User: A tryptophan sits in a loop of this bacterial TRAM domain-containing protein, and a 79-residue minibinder is modelled against it. How do they meet?

Target: MLRAVPHSARHDLILTLKSTGLRESIRLVGQRIDAFAHLRKLMGQPIHTLTQGKENTVLGFDGPTVLVATAKAPWGEPVEVADVQAALDRLSAGEEVEVTVESLGHRSAFVGAMLAQVPGAVVSKTRPRKVRIA

Starting binder: DLRRAFRRFRRRFRRFFDAADSNSSSDFNRESKREAKEIFSEMKDYMERHPSEDDEKSPVFRLLYDFFKKFFEKFMKSQ

Predicted complex (target, then binder):
């Protein structure tokens, strides 16, 4: 029966799976999480950092950067989307990602907070904070 | 376009914040109130002239306006 289904109907099935919780499960099994889409979904939502609990809010994008409002920079400081993508790729590959400058760079608090927003992510109780997919 | 307007207002917000953070004189407070009113007026005028632009790029411009408003309201309370 599925072999007789038109090519467009297979694409619809794939899109349906992507729009359900099953799509999130497929991502947890090594499918790439797109950083741009992840950040866009979180725009306007105040997200607290994992160690100090500071509020960060995604304001929008300027080319290859995401602009992040903080108490010190409410107009938005630039963060490279590539840095978020690299961290998401490590998380998707099953790594327990450490939330430190050595691991995630100078915007580690923001990047770590973005990792924690991935469905299925768990954050360690110990310090330094670490994020992994359960 | 919206991208250029967003960058322009973001720069003005940053300059206002830096000035407010480094200054406590009563003359600055009067000048800062005037500057803030100009920024609000310009942002409002832009949004009224380009109502459909926010729909395409999410509410990015309104988010910046809201953050500036919150900052300014907090600044005026602390004066």

Expert: The binder's helix 1 lies against that loop, at target Pro74 and Trp75, and reaches target Asp62 and Leu67 on nearby strands. Helix 3 covers target Thr57, Leu59, Gly60 and Ala69. No binder here has been made or tested, so all structures and binding effects are predictions.

User: What affinity change is expected from the binder swap p.Asp21Gln?

Expert: A predicted increase, making this variant the current lead. Neither side chain steadily touches the target from this helix 1 position. Removing a negative charge may help indirectly, but the contacts don't explain the gain.

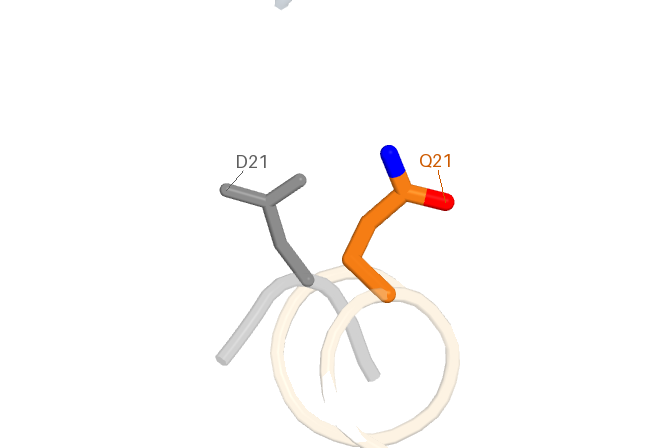
The p.Asp21Gln swap, old side chain gray and new orange, with no target residue (blue in these close-ups) near enough to draw. Dashes in these pictures mark polar contacts in a single prediction; a bond that most other predictions lack is treated as absent in the text.

User: Would p.Val60Met count as affinity-maturing?

Expert: Yes, the predicted gain is large, and it is carried forward. Both residues rest on target Gly60 from helix 3. Glycine has no side chain, so the longer, flexible methionine may cover the exposed strand better.

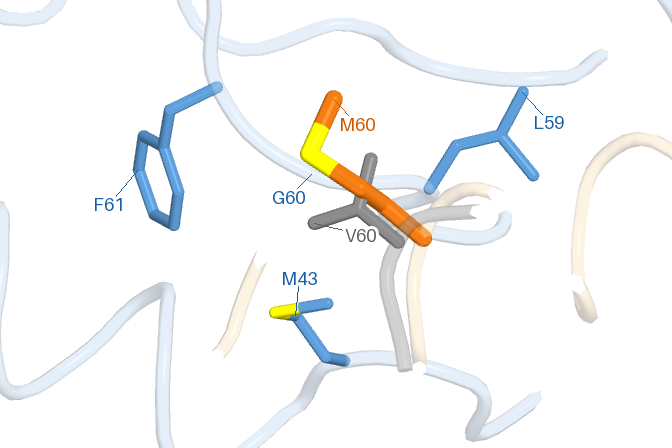
p.Val60Met near target Met43, Leu59, Gly60 and Phe61.

User: Are p.Arg10Ile, p.Phe13Val and p.Met60Trp together likely to strengthen binding?

Expert: No, predicted binding is far weaker, with no reliable placement of the binder. In the current lead, Arg10 hydrogen-bonds to the backbone of target Trp75 and Gly76, which isoleucine's side chain cannot do. Valine also shrinks a loop contact, and tryptophan may crowd target Gly60. No one swap can be singled out.

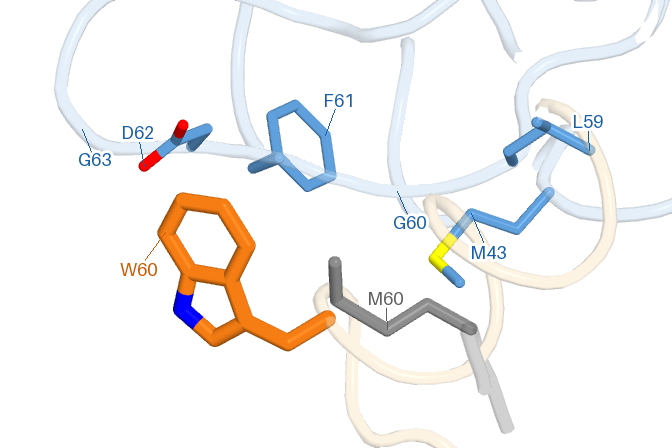
p.Met60Trp, laid onto the earlier design's pose, near target Leu59, Gly60 and Phe61.

User: True or false: p.Pro59Arg would cost the binder some binding.

Expert: False; it gains predicted binding and becomes the current lead. Proline only grazes target Met43, whereas arginine lies against it, as binder Glu56 now does too. The longer reach may help, as may removing a proline from helix 3.

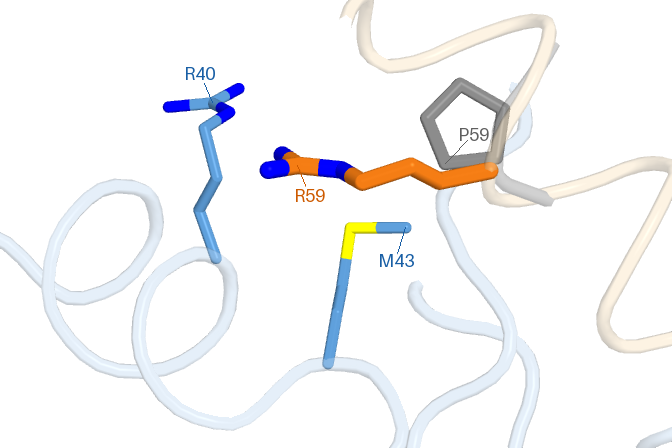
p.Pro59Arg beside target Arg40 and Met43.

User: How is affinity expected to change with p.Glu56Ile?

Expert: Hardly at all, so Glu56 stays. Isoleucine gives up the salt bridge to target Arg40, keeps the packing on target Arg40, Met43 and Phe61, and adds target Phe36. Nonpolar contact may offset the lost charge pair.

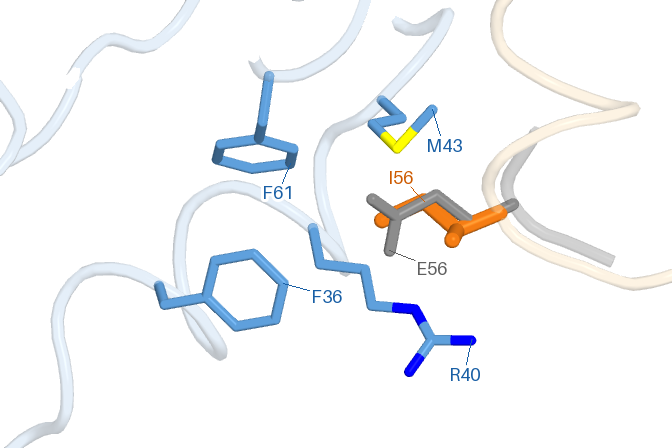
p.Glu56Ile among target Phe36, Arg40, Met43 and Phe61.

User: Would p.Phe6Arg, p.Asp18Glu and p.Phe71His mature affinity?

Expert: No, predicted affinity stays flat, and none is kept. Position 6 trades packing on target Leu67 for a hydrogen bond to target Phe61's backbone. Glu18 leans more on target Trp75, and His71 reaches target Pro74. Gains and losses could be cancelling.

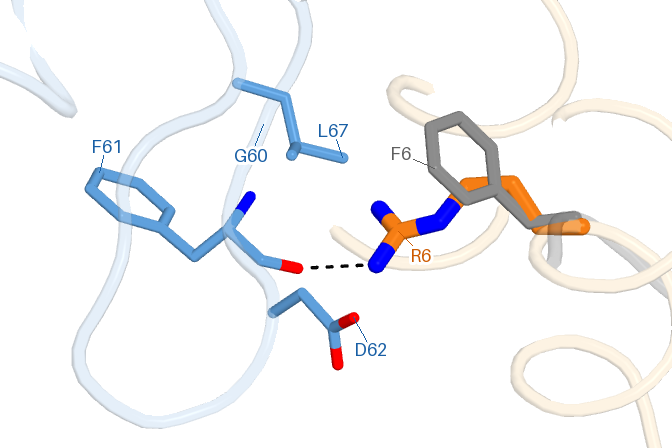
p.Phe6Arg near target Phe61, Asp62 and Leu67.

User: Is combining p.Phe16Val, p.Phe17Val and p.Phe71His likely to strengthen binding?

Expert: No, it is predicted to be neutral and is set aside. Position 16 makes no steady contact either way. Position 17 loses target Lys72 and Pro74 but keeps Trp75, while His71 picks up target Pro74, perhaps compensating.

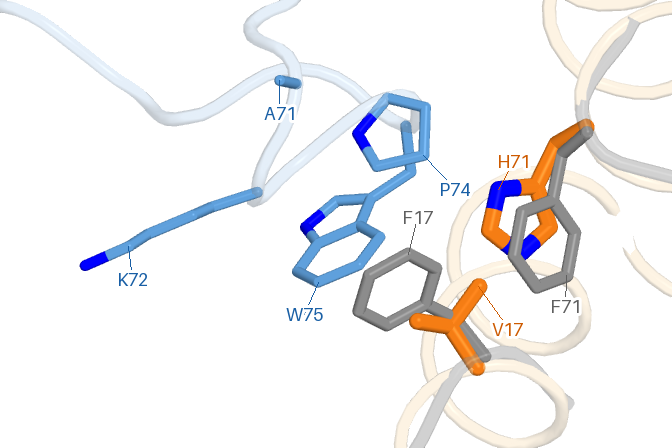
p.Phe17Val and p.Phe71His by target Lys72, Pro74 and Trp75.

User: True or false: p.Phe13Ala would cost binding.

Expert: True, the predicted loss is large. Phe13, in helix 1, sits against the rings of target Pro74 and Trp75, while alanine scarcely reaches the tryptophan. Binder Phe67 and Phe71 gain contact with that proline, apparently without replacing the missing ring.

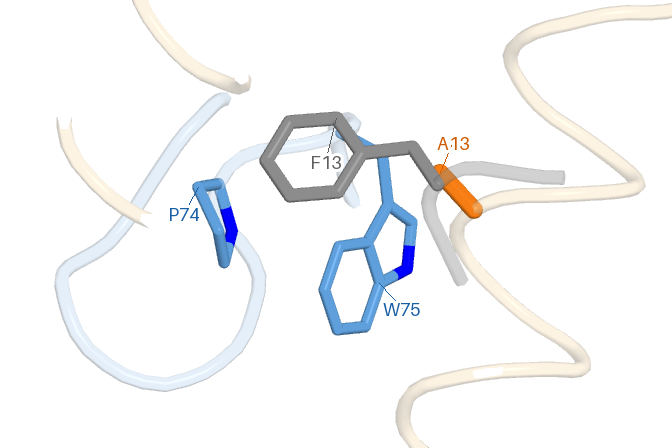
p.Phe13Ala facing target Pro74 and Trp75.

User: What is the expected affinity change for p.Arg7Tyr?

Expert: None to speak of, so Arg7 remains. Its salt bridge with target Asp62 becomes a hydrogen bond plus packing, suggesting that a neutral donor serves about as well.

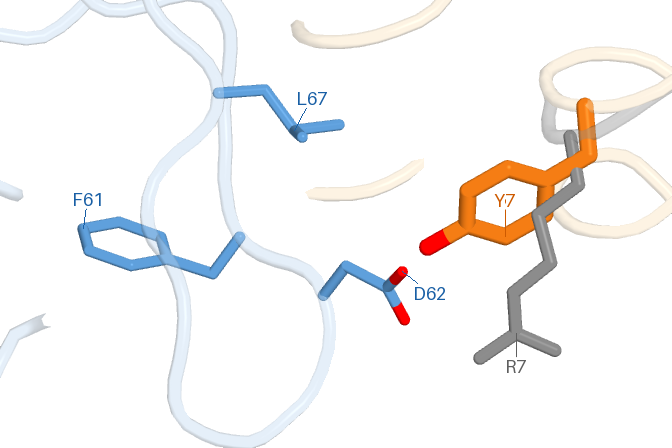
p.Arg7Tyr near target Phe61, Asp62 and Leu67.

User: Would p.Phe13Leu, p.Arg14Pro and p.Phe67Tyr be an affinity-maturing set?

Expert: No, they sharply erode predicted affinity, and the binder's position becomes uncertain. Phe13 and Arg14 normally touch target Trp75, and Phe67 covers target Thr57, Leu59 and Ala69. Losing a ring, putting proline in helix 1 or adding a hydroxyl to a largely nonpolar patch could each contribute.

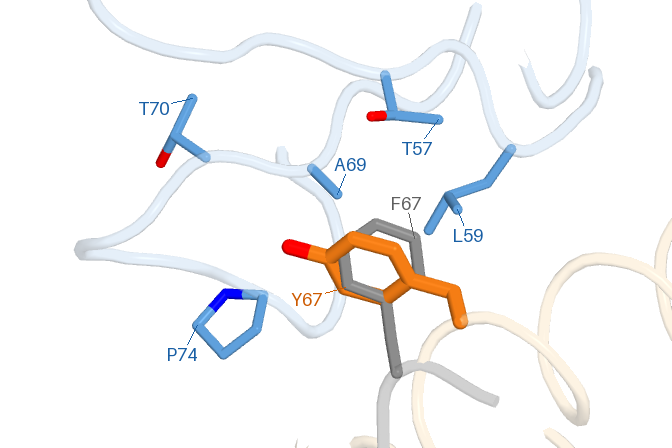
p.Phe67Tyr near target Thr57, Leu59 and Ala69.

User: Is p.Glu56Met likely to strengthen binding?

Expert: No, the prediction is neutral, and it isn't kept. Methionine preserves the packing on target Arg40, Met43 and Phe61 without the salt bridge. As with isoleucine, the charge seems replaceable.

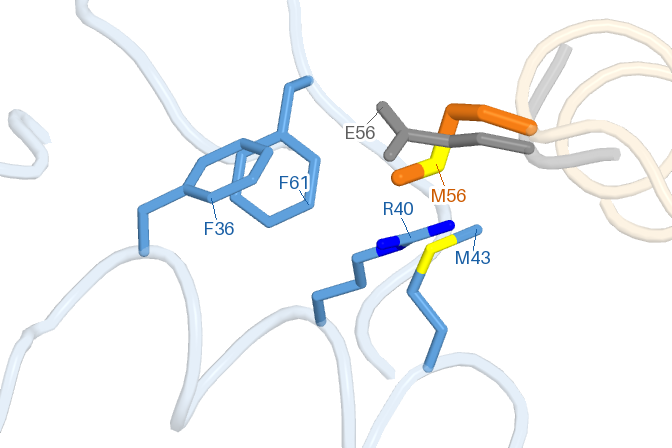
p.Glu56Met among target Arg40, Met43 and Phe61.

User: True or false: p.Arg10Gln would cost binding.

Expert: False; predicted binding is retained, though the current lead stands. Glutamine loses contact with target Leu67 but still packs on target Trp75 and hydrogen-bonds to the backbone of Trp75 and Gly76. Those bonds may matter more than the charge.

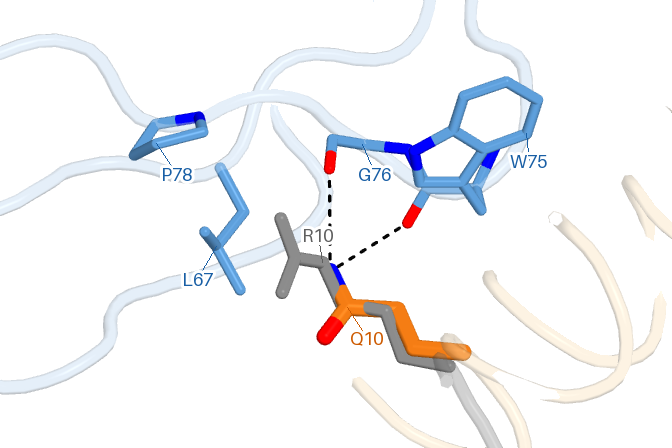
p.Arg10Gln near target Leu67, Trp75 and Gly76.

User: What should p.Leu64His do to affinity?

Expert: A large decrease is predicted. Leu64, in helix 3, packs on target Trp75. Histidine instead touches target Leu59 and hydrogen-bonds to the tryptophan's backbone, probably a poor exchange for a snug nonpolar fit.

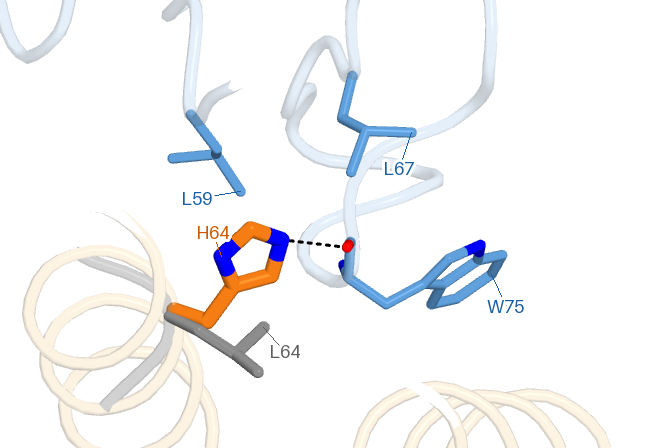
p.Leu64His among target Leu59, Leu67 and Trp75.

User: Would p.Leu63Phe be considered affinity-maturing?

Expert: No, computed affinity drops steeply. Leucine fits against target Met43, Gly44 and Leu59. Phenylalanine loses the methionine contact, and binder Leu64 comes off target Trp75, so the bulkier ring may be displacing helix 3.

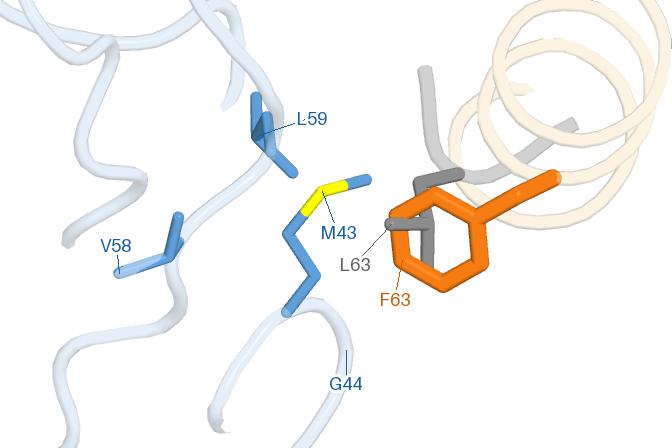
p.Leu63Phe near target Met43, Gly44 and Leu59.

User: Is p.Phe13Ser likely to strengthen binding?

Expert: No, it is predicted to weaken it greatly. Serine loses target Pro74 and only brushes Trp75. Like alanine, it seems too small to cover the loop.

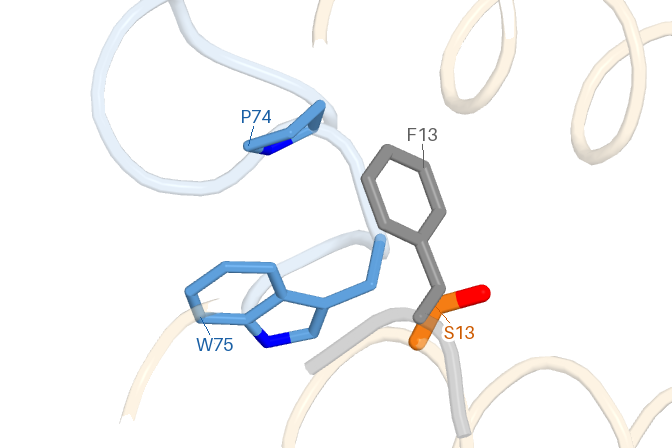
p.Phe13Ser facing target Pro74 and Trp75.

User: True or false: p.Phe6Tyr would cost binding.

Expert: False; modelled binding holds level, and Phe6 stays. Either ring rests on target Leu67, so the hydroxyl appears tolerated without adding much.

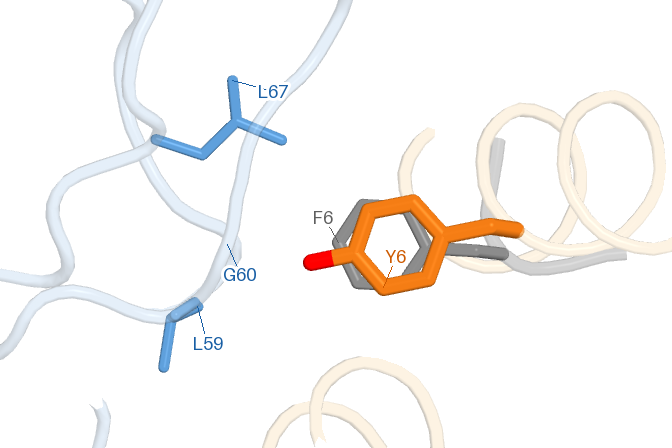
p.Phe6Tyr near target Leu59, Gly60 and Leu67.

User: What affinity change is expected for p.Leu64Ala?

Expert: A large predicted fall. Alanine no longer reaches target Trp75 and hardly meets target Leu59. Together with the histidine variant, this suggests the spot needs both bulk and nonpolar character.

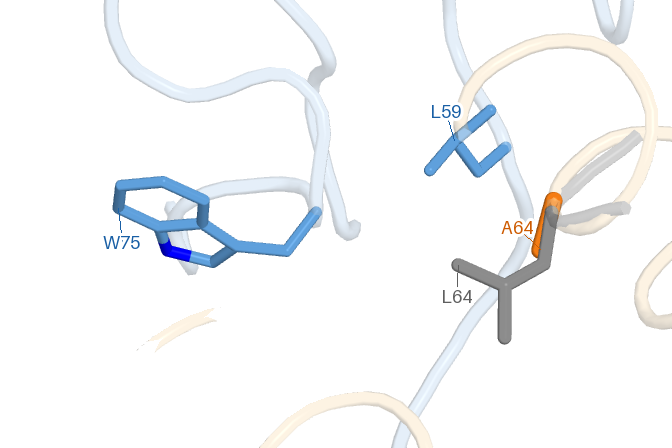
p.Leu64Ala near target Leu59 and Trp75.

User: Would p.Lys57Asp, p.Phe67Met and p.Phe68Tyr together mature affinity?

Expert: Yes, predicted affinity rises, and all three are kept. Met67 covers target Thr57, Leu59 and Ala69 as phenylalanine does, while binder positions 57 and 68 make no steady contact before or after. The contacts don't show which helix 3 swap helps.

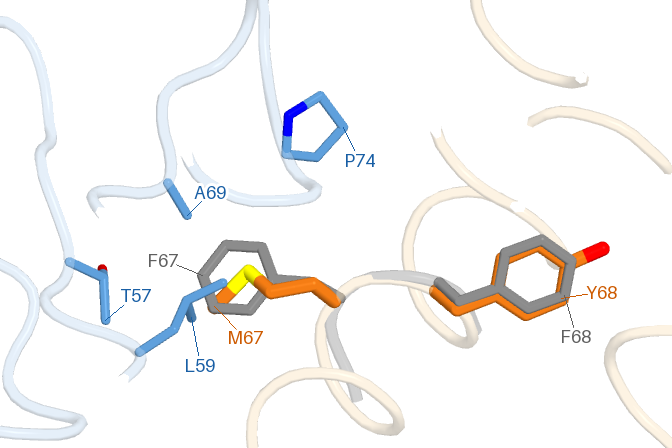
p.Phe67Met and p.Phe68Tyr near target Thr57, Leu59, Ala69 and Pro74.

User: Which design is best overall?

Expert: That last variant, which combines p.Asp21Gln, p.Lys57Asp, p.Pro59Arg, p.Val60Met, p.Phe67Met and p.Phe68Tyr. It is predicted to bind far better than the start, with a confidently modelled interface.

Final binder: DLRRAFRRFRRRFRRFFDAAQSNSSSDFNRESKREAKEIFSEMKDYMERHPSEDDEDSRMFRLLYDMYKKFFEKFMKSQ

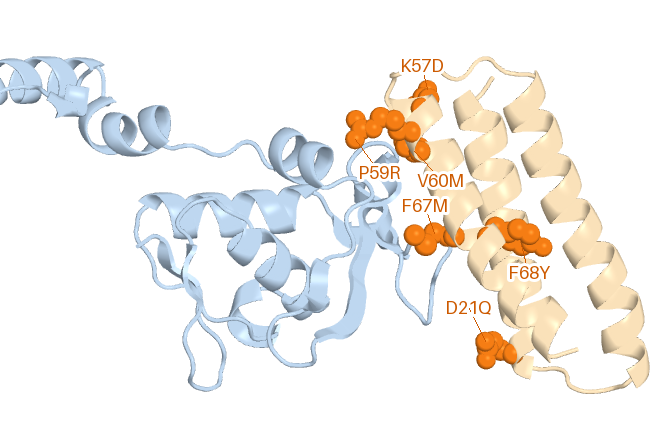
The final complex, target pale blue and binder pale orange, with side chains that differ from the start as orange spheres.

User: So what does this target want from a binder?

Expert: The predictions favor nonpolar cover for its Pro74–Trp75 loop, from a large ring at binder position 13 and leucine at 64. Along the strand, they favor binder Leu63 against target Met43, Gly44 and Leu59, Met60 over target Gly60, and methionine or phenylalanine at binder position 67. Binder Arg59, against target Met43, is preferred to proline.

The polar contacts look more forgiving. Binder position 10 takes arginine or glutamine to bond with the loop backbone, 7 takes arginine or tyrosine opposite target Asp62, and 56 takes glutamate, isoleucine or methionine beside target Arg40.

The predictions argue against small residues at binder position 13, alanine or histidine at 64, and phenylalanine at 63.